# An antibody Fv against a ChrR-like cupin

The target is a ChrR-like cupin domain-containing protein from Actinomycetes, possibly one domain of a longer chain. The binder is an antibody Fv made of heavy and light variable domains.

Target sequence: MTDENSDVWVVQVDEVEAVEVAPGIRRRRLSTTEWASGWLYDFAPGAEWPEVDVHEGEERYYVVSGEFVDRGRRLGPGSYVVFAPGSRHQPRTDTGARMLGISILNR

Starting design: VH: QVQLQQSGPELVRPGASVKISCKASGYTLTNINRNWVKQRPGQGLEWIGWISPRNGDTKYNEKFKGKATLTVDKSSSTAFMQLSSLTSEDSAVYFCATLPGRSGDYWGQGTTVTVSS VL: DIVMTQAAFSNPVTLGTSASISCRSSKSYDPLDPFFDIYWYLQRPGQSPQLLIYRASKRASGVPDRFSGSGSGTDFALRISRVEAEDVGVYYCGQREALAITFGTGTKLELK

Predicted starting complex, target first:
Amino acid sequence: MTDENSDVWVVQVDEVEAVEVAPGIRRRRLSTTEWASGWLYDFAPGAEWPEVDVHEGEERYYVVSGEFVDRGRRLGPGSYVVFAPGSRHQPRTDTGARMLGISILNR
Amino acid sequence: QVQLQQSGPELVRPGASVKISCKASGYTLTNINRNWVKQRPGQGLEWIGWISPRNGDTKYNEKFKGKATLTVDKSSSTAFMQLSSLTSEDSAVYFCATLPGRSGDYWGQGTTVTVSS
Amino acid sequence: DIVMTQAAFSNPVTLGTSASISCRSSKSYDPLDPFFDIYWYLQRPGQSPQLLIYRASKRASGVPDRFSGSGSGTDFALRISRVEAEDVGVYYCGQREALAITFGTGTKLELK
Repeated sequence: MTDENSDVWVVQVDEVEAVEVAPGIRRRRLSTTEWASGWLYDFAPGAEWPEVDVHEGEERYYVVSGEFVDRGRRLGPGSYVVFAPGSRHQPRTDTGARMLGISILNR
Repeated sequence: QVQLQQSGPELVRPGASVKISCKASGYTLTNINRNWVKQRPGQGLEWIGWISPRNGDTKYNEKFKGKATLTVDKSSSTAFMQLSSLTSEDSAVYFCATLPGRSGDYWGQGTTVTVSS
Repeated sequence: DIVMTQAAFSNPVTLGTSASISCRSSKSYDPLDPFFDIYWYLQRPGQSPQLLIYRASKRASGVPDRFSGSGSGTDFALRISRVEAEDVGVYYCGQREALAITFGTGTKLELK
């Protein structure tokens, strides 16, 4: 839902349709601007990003629930992660997890 | 060497079923999804679906639901596709392939299925 | 469902000249979406398809730099500078969105 009288847009994530984008990974698109896109990802237990992800711009994520294994770290709820342009990773979860992801255009 | 090796050509009668295989060799391919692609003589490529060797999960192109059934044998790194209720429209070359990406992709050599009366 | 549209034939080309092959998708490409890719393949006679381009414009490993991809939104092109005899075949654009793959109808590159 958006507020047409504002330069602020609000999205209720429970009203956004989740789409399976890879085996065991569902995604909600939360925002798209000229500079950035925001997504909510739900990983089922045992899910792994399908290939090494190489970031064209800056990527960030915040772990909402569960635990991700990424770049040799175990990242629980409250973890805030920033990836510089050109960075590589392949996140997975053993038990299931949710993250809020932001992709930022590299200028 | 890393490769996808498919089973040999099949000559079958209408109404029968056929099962073709795609074996991955090389440790880098054992957990990678196998896609199946149909190509009729002189025609383009049609994606059928994929199967995960990790857990057996599948996704099908709606056009091929009921026609194709994908399975996997994890111990041999071999994916299978069964085509049922064969008609002349099923005569084609069938490829298995990995998902395209940065490192390129791998394609099997193709398996020719010929349905004739 | 996504549709990828190509002309069946390119204009015939002379060896050493440039060729361009077009593709149109029914859905707009978002380059920030890691699950939305645009591909180009070459299938030479009697062979399996060979990946040339991914992410609309990036060359796959081992692909000569005379191949280049371009485009945005719904319109994409593959350019081949200095066409060689080995470039003859059928060129397919393709798209992956989420778990599904769609191929274009193919464009045959012919020599004069």

The site spans several strands and their neighboring loops. It includes the aromatic residues Trp39, Tyr41 and Trp49, the basic Arg27, Arg29 and Arg88, and a largely acidic stretch from Glu48 to Glu56. Binder residues carry H: or L: for their chain, while target residues have no prefix. Numbering runs sequentially along each chain and follows no antibody scheme.

All structures and binding effects described here are computed, and nothing has been measured. Each variant is built on the working design, the best one so far, and compared with it.

## CDR-L1 at Trp39 and Trp49

Glutamate in place of L:Pro34 is predicted to destabilize the complex severely. The proline rests against Trp39 and Trp49, and without it the model finds no reliable binding arrangement. A charged side chain is probably a poor match for these rings.

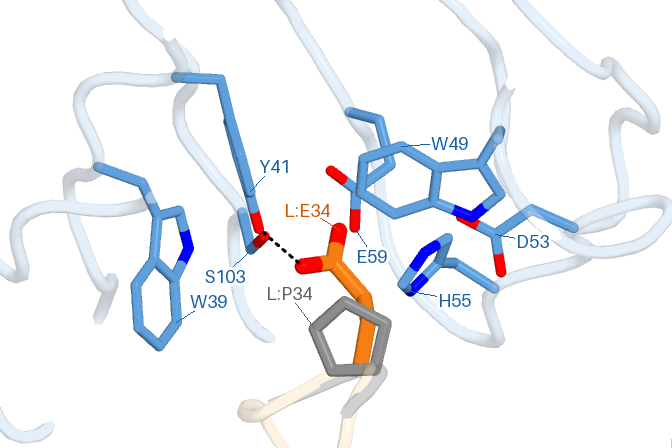
Glutamate in place of L:Pro34 near Trp39, Tyr41 and Trp49, with the old side chain in gray, the new one in orange and target residues in blue. Only one of the repeated predictions is pictured each time, with dashes for its possible hydrogen bonds; some don't hold up in repeat predictions, and the text doesn't count them.

With leucine in place of L:Pro34, predicted affinity also falls sharply. The placement of the Fv is again uncertain, even though leucine is nonpolar, so charge cannot be the whole explanation.

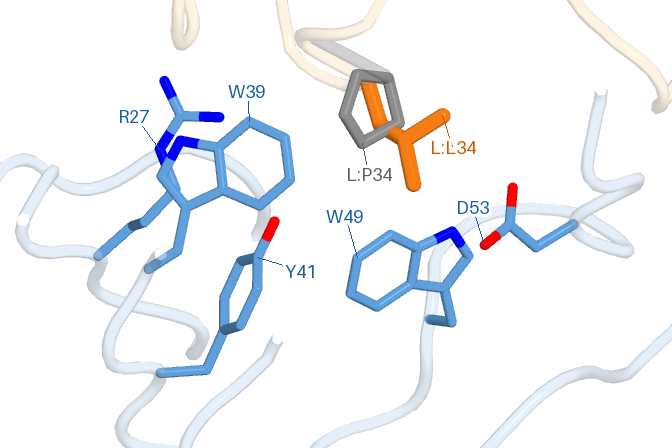
Leucine in place of L:Pro34, laid onto the earlier design's pose near Trp39, Tyr41 and Trp49.

Isoleucine in place of L:Pro34 underperforms badly in silico. It too yields no trustworthy structure. Together, these variants suggest that proline's compact ring, or its restraint on the loop backbone, is what suits this spot. The proline stays.

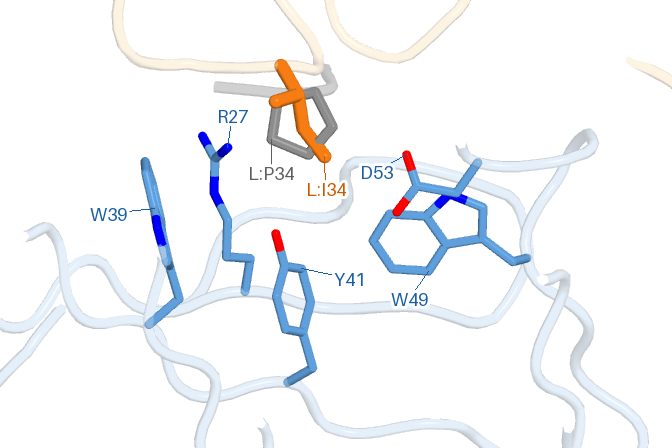
Isoleucine in place of L:Pro34, with Trp39, Tyr41 and Trp49.

## CDR-H1 and CDR-L3

Tyrosine in place of H:Ile32, together with valine in place of L:Ile101, is expected to enhance affinity. The tyrosine just reaches Glu51 and Arg88, where isoleucine had no persistent contact. Neither residue at L:101 engages the target steadily, although nearby L:Leu99 now meets Pro50. A longer, polar-tipped side chain plausibly suits the charged surface facing CDR-H1, but the gain cannot be assigned to either mutation. Both enter the working design.

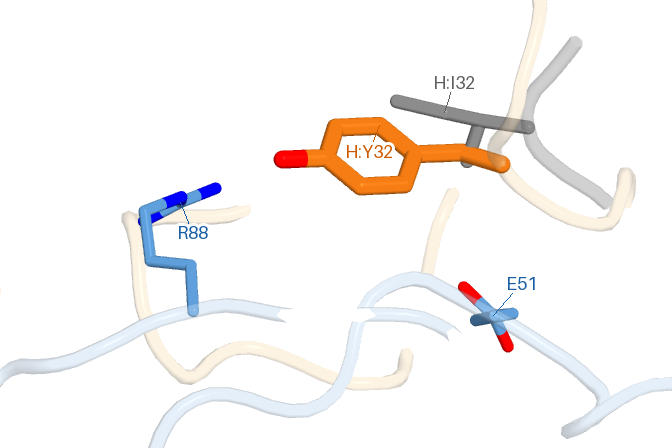
Tyrosine in place of H:Ile32 near Glu51 and Arg88, with the old binder laid onto the new pose.

## Charged residues in CDR-H2 and the light chain

Predicted affinity drops steeply with leucine in place of H:Arg54 and tyrosine in place of L:Asp30. The original residues form salt bridges, H:Arg54 with Glu48 and L:Asp30 with Arg29. Neither replacement carries a charge, and the variant cannot be placed with confidence. Either loss, or both, could be responsible.

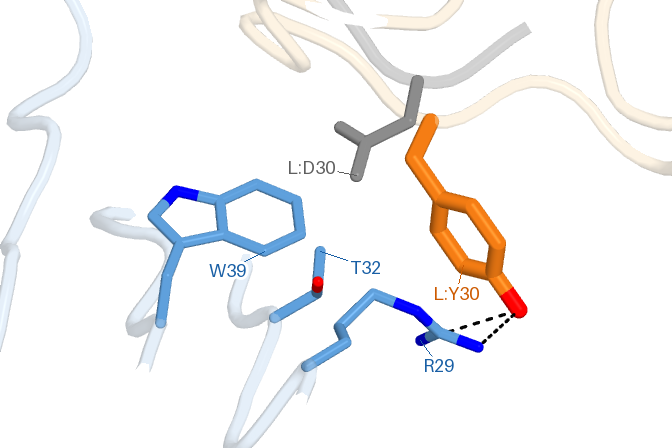
Tyrosine in place of L:Asp30, with Arg29, Thr32 and Trp39.

Serine in place of L:Asp33 is predicted to destabilize the complex strongly. The aspartate pairs with Arg27 and Arg29 while lying against Trp39, whereas the serine variant has no dependable binding mode. Since this mutation stands alone, it points directly to L:Asp33, most likely because its carboxylate offsets the neighboring positive charges.

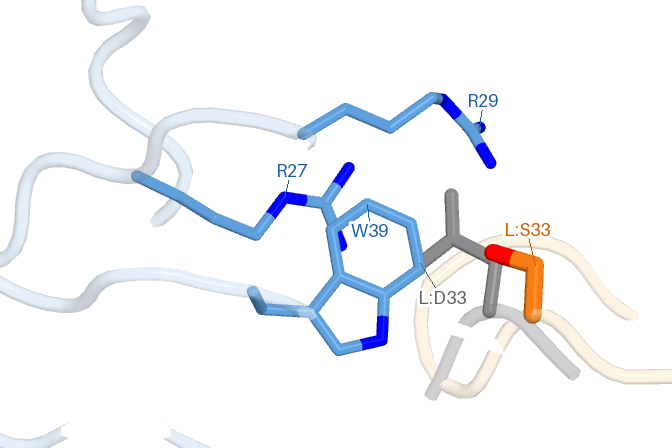
Serine in place of L:Asp33, laid onto the earlier design's pose beside Arg27, Arg29 and Trp39.

The variant with serine in place of L:Asp30 and arginine in place of L:Lys58 underperforms in silico. Serine gives up the salt bridge to Arg29 and only grazes Thr32. Arginine, in CDR-L2, keeps the lysine's salt bridge to Glu56 but packs less against it. New contacts elsewhere, including hydrogen bonds from H:Tyr32 to Arg88 and H:Arg54 to Gln90, do not make up the difference. The missing acid is the likelier cause, though it is not tested alone.

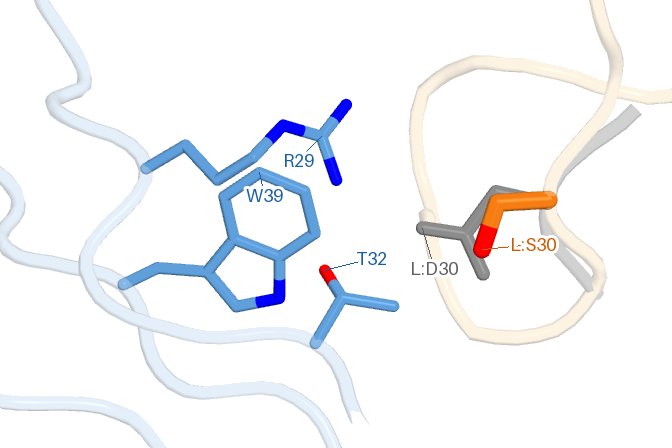
Serine in place of L:Asp30, with Arg29, Thr32 and Trp39.

## CDR-H1 near Arg88

Tryptophan in place of H:Tyr32 is expected to reduce affinity. The tyrosine's light contact with Glu51 and Arg88 disappears, and H:Asp57 no longer rests on Pro23. The bulkier ring, which lacks a hydroxyl, may fit less well beside these charged residues. Tyrosine is retained.

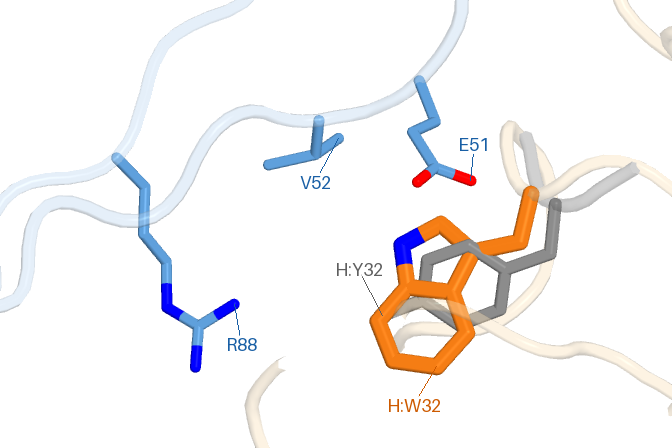
Tryptophan in place of H:Tyr32, with Glu51, Val52 and Arg88.

## Around Pro23, Glu51 and Glu56

Asparagine in place of both H:Asp57 and L:Lys58 leaves predicted affinity about the same. H:Asn57 sits on Pro23 as the aspartate did, and L:Asn58 trades the salt bridge with Glu56 for a hydrogen bond. Neither charge appears essential, and the working design is unchanged.

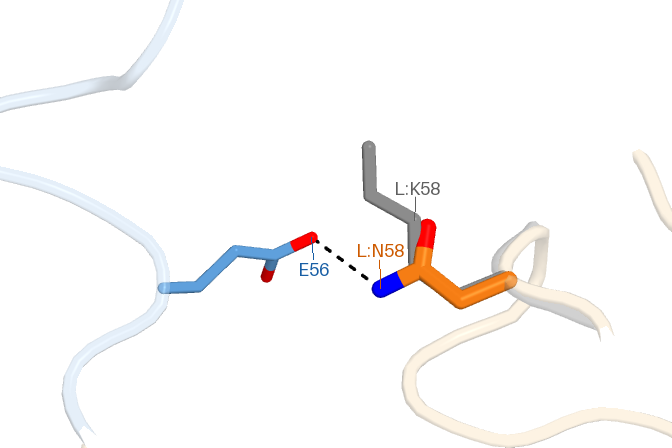
Asparagine in place of L:Lys58, beside Glu56.

With glutamine in place of H:Ser103 and arginine in place of L:Lys58, the variant performs on a par with the working design in silico. Glutamine reaches from CDR-H3 to hydrogen-bond with Glu51, where serine had no regular partner. Arginine preserves the packing and salt bridge at Glu56. Its apparent tolerance here adds to the suspicion that L:Ser30 caused the earlier decline. Neither mutation is kept.

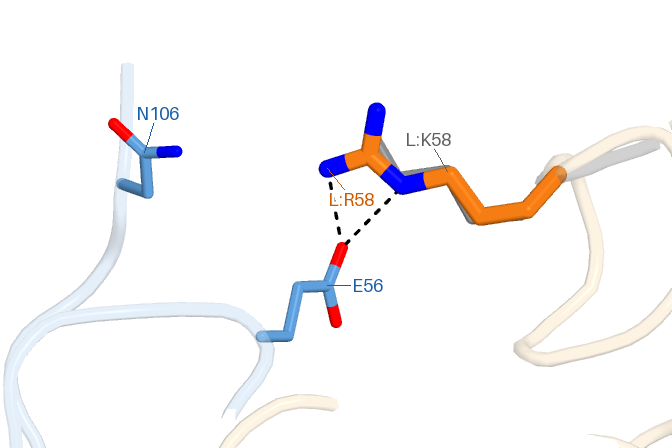
Arginine in place of L:Lys58, with Glu56 and Asn106.

## The heavy chain along Pro50 to Val54

Aspartate in place of H:Asn31, combined with glycine in place of H:Asn33, is predicted to stabilize the complex substantially. H:Asn31 only brushed Glu51, Val52 and Gln90, but the aspartate settles against Val52 and forms a backbone-to-backbone hydrogen bond with it. H:Asn33 lay against Glu51 and hydrogen-bonded to it; glycine bonds to Glu51 through its backbone.

In CDR-H2, H:Trp50 gains packing on Pro50 and a hydrogen bond to Glu51, while H:Arg54 comes to lie against Gln90. Removing the side chain at H:33 may let the heavy chain sit closer to this loop. The contributions cannot be separated, and both mutations join the working design.

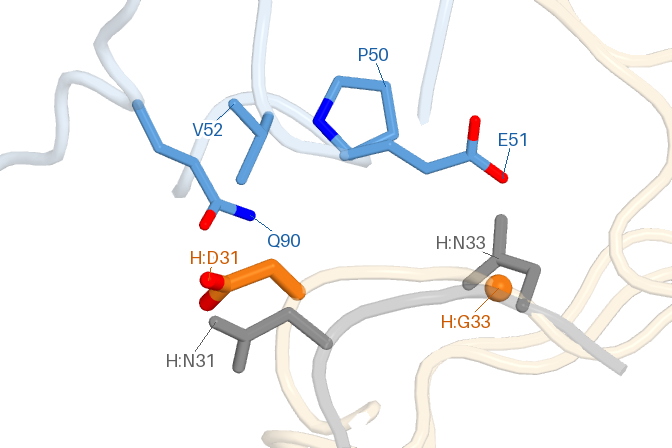
Aspartate in place of H:Asn31 and glycine in place of H:Asn33, with Pro50, Glu51, Val52 and Gln90.

Threonine in place of H:Ser103 makes no appreciable difference to predicted affinity. It adds contact with Val54, as its extra methyl group might suggest, but like glutamine at this position it brings no evident benefit. Serine remains.

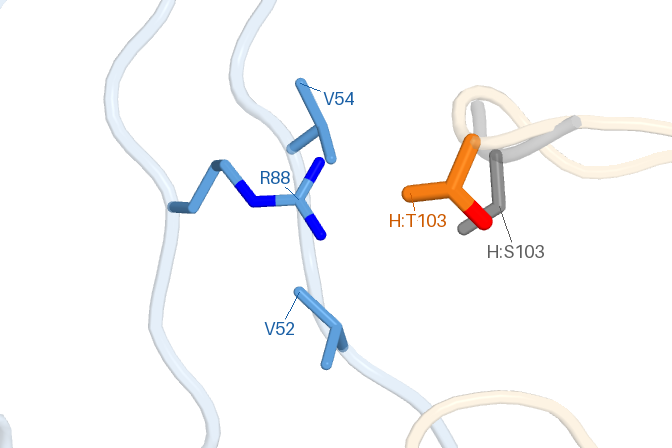
Threonine in place of H:Ser103, with Val52, Val54 and Arg88.

## CDR-L1 with heavy-chain mutations

Leucine in place of H:Thr98 and threonine in place of L:Asp33 are together expected to reduce affinity greatly. The leucine, in CDR-H3, loses a faint contact with Glu51. L:Thr33 still lies on Trp39 and hydrogen-bonds to Arg29, and the L:Pro34 backbone picks up a hydrogen bond to Arg27, but the aspartate's salt bridges are gone. The leucine may contribute, yet the result agrees with the serine variant at L:33: a hydroxyl seems unable to replace the negative charge.

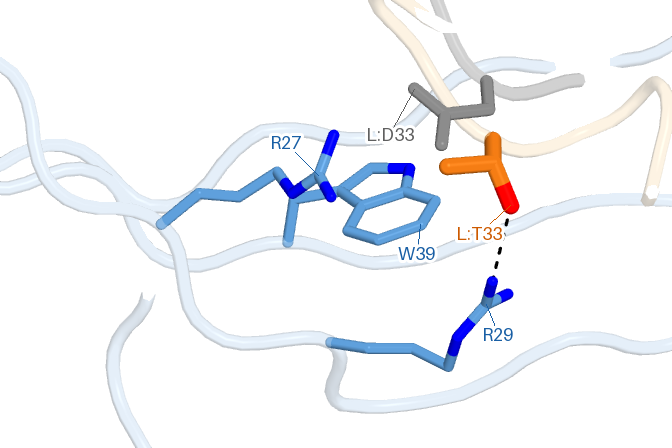
Threonine in place of L:Asp33, with Arg27, Arg29 and Trp39.

Predicted affinity falls with leucine in place of H:Gly33 and isoleucine in place of L:Leu32. H:Leu33 keeps the backbone bond to Glu51 and packs against Pro50 and Glu51, while H:Trp50 loses its contacts with those same residues. This fits the idea that a side chain at H:33, whether asparagine or leucine, competes with the tryptophan.

In the light chain, isoleucine keeps Leu105 and touches Thr32, but gives up the leucine's packing on Ala36 and backbone hydrogen bond to Ser37. Either mutation could account for the decline.

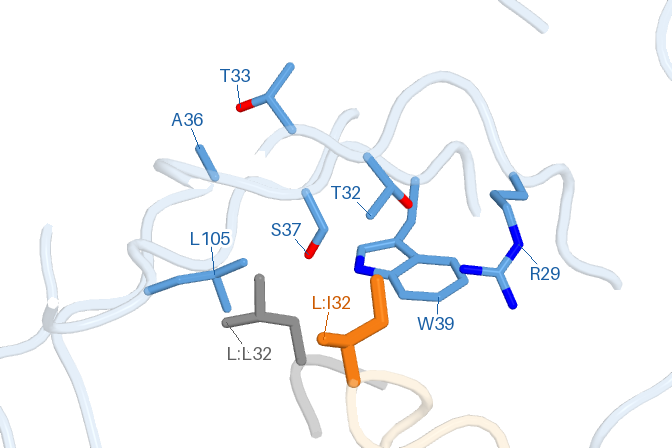
Isoleucine in place of L:Leu32, with Thr32, Ala36, Ser37 and Leu105.

## CDR-H3

Asparagine in place of H:Gly101, paired with glycine in place of H:Arg102, is predicted to leave the complex about as stable as before. The arginine had leaned on Val54 and Glu56 and hydrogen-bonded to the Val54 backbone. Glycine does none of this, and asparagine adds only a glancing contact with Glu51. The contacts do not explain why the loss costs so little. The working design keeps its original loop.

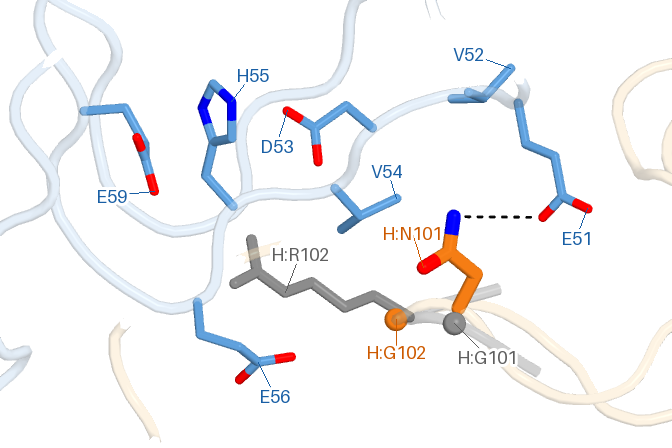
Asparagine in place of H:Gly101 and glycine in place of H:Arg102, with Glu51, Val54 and Glu56.

## The light chain at Arg27 and Glu56

Tyrosine in place of L:Glu97, in CDR-L3, outperforms the working design in silico. The glutamate had no lasting contact with the target, whereas tyrosine hydrogen-bonds to Arg27. L:Arg55 also comes to rest against Glu56. The rigid ring probably positions a hydroxyl where the flexible glutamate failed to engage, despite its complementary charge. This mutation is carried forward.

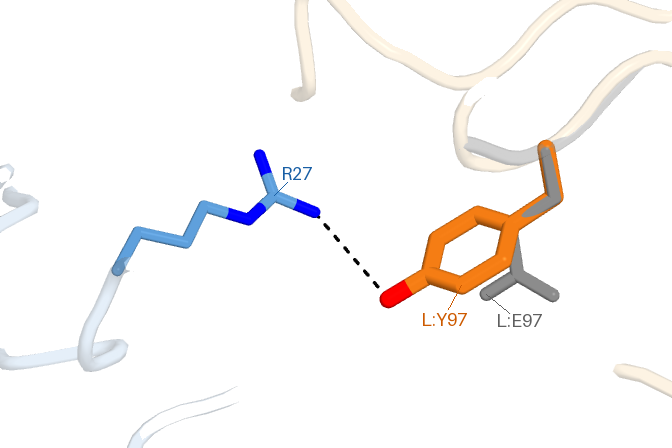
Tyrosine in place of L:Glu97, beside Arg27.

Predicted affinity holds steady with serine in place of L:Lys58. Serine hardly reaches Glu56, but L:Arg55 forms a salt bridge there and may compensate for the lysine's. As with asparagine, a positive charge at L:58 seems optional. The mutation is not adopted.

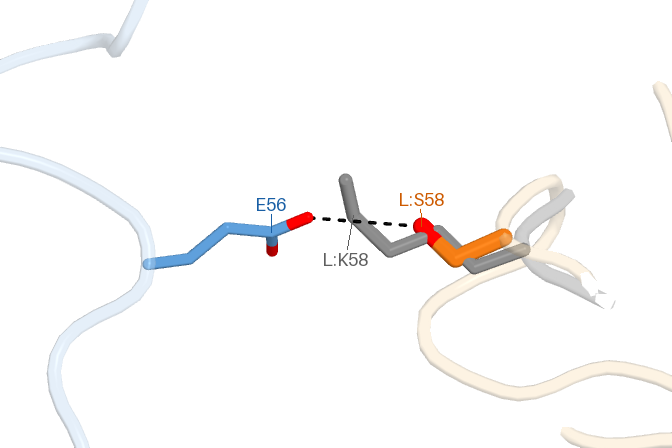
Serine in place of L:Lys58, beside Glu56.

## CDR-H1 and CDR-L1 on either side of Pro50

Histidine in place of H:Asp31, with leucine in place of L:Phe35, is predicted to destabilize the complex. Histidine still touches Val52 but lacks the aspartate's backbone hydrogen bond and the salt bridge it makes with Arg88 in the working design. Leucine retains Val21, Arg27 and Trp49 but no longer reaches Tyr41 or Pro50, suggesting that it underfills the space.

H:Tyr32 gains contact with Val52 and a hydrogen bond to Arg88, while the links from H:Arg54 to Gln90 and L:Arg55 to Glu56 weaken. Both mutations offer plausible causes, and neither is kept.

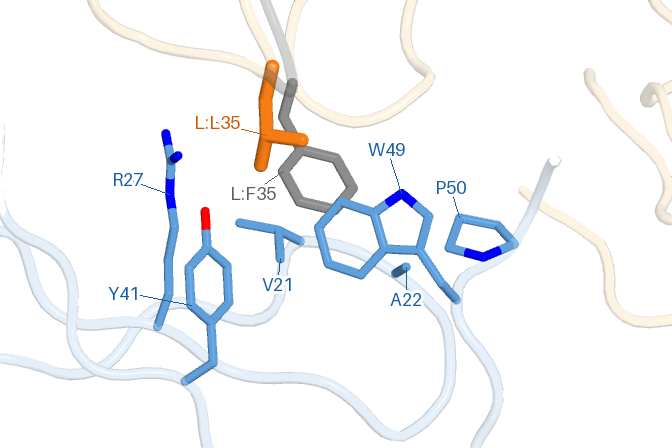
Leucine in place of L:Phe35, with Val21, Arg27, Tyr41, Trp49 and Pro50.

## What the target wants from a binder

The best design carries H:Asp31, H:Tyr32, H:Gly33, L:Tyr97 and L:Val101. It far outperforms the starting design in silico, and its interface is modelled with confidence.

Final design: VH: QVQLQQSGPELVRPGASVKISCKASGYTLTDYGRNWVKQRPGQGLEWIGWISPRNGDTKYNEKFKGKATLTVDKSSSTAFMQLSSLTSEDSAVYFCATLPGRSGDYWGQGTTVTVSS VL: DIVMTQAAFSNPVTLGTSASISCRSSKSYDPLDPFFDIYWYLQRPGQSPQLLIYRASKRASGVPDRFSGSGSGTDFALRISRVEAEDVGVYYCGQRYALAVTFGTGTKLELK

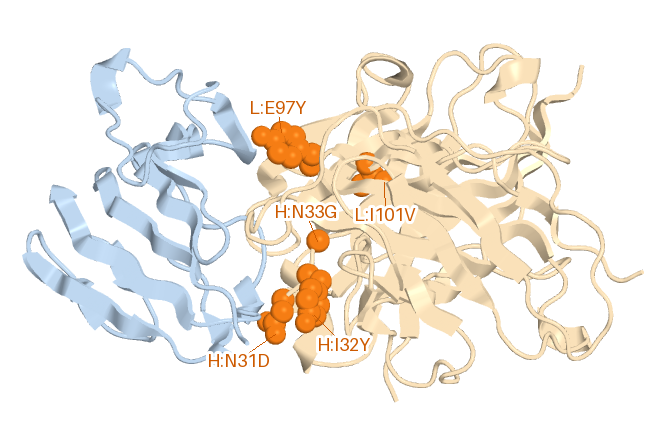
The whole final complex, with the target in pale blue, the binder in pale orange and the side chains that differ from the start as orange spheres.

The predictions favor a CDR-L1 that presents acids to Arg27 and Arg29 and closely fitting nonpolar groups to the aromatic patch. The evidence is firmest for L:Asp33 and L:Pro34. L:Asp30, L:Leu32 and the broad ring of L:Phe35 also appear worth keeping, although each is changed only alongside another mutation. Tyrosine at L:97 supplies a further partner for Arg27.

On the heavy chain, the predictions favor close backbone contact with Glu51 and Val52. The preferred combination has aspartate at H:31, tyrosine at H:32 and glycine at H:33, leaving room for H:Trp50 against Pro50 and Glu51, with H:Arg54 facing Glu48. Positions H:57, H:101 to H:103 and L:58 appear more forgiving, and extra contacts there bring no predicted gain.

The changes to avoid, on these predictions, are neutralizing the CDR-L1 acids, replacing L:Pro34 even with another nonpolar residue, and adding bulk beyond tyrosine at H:32 or, less certainly, beyond glycine at H:33.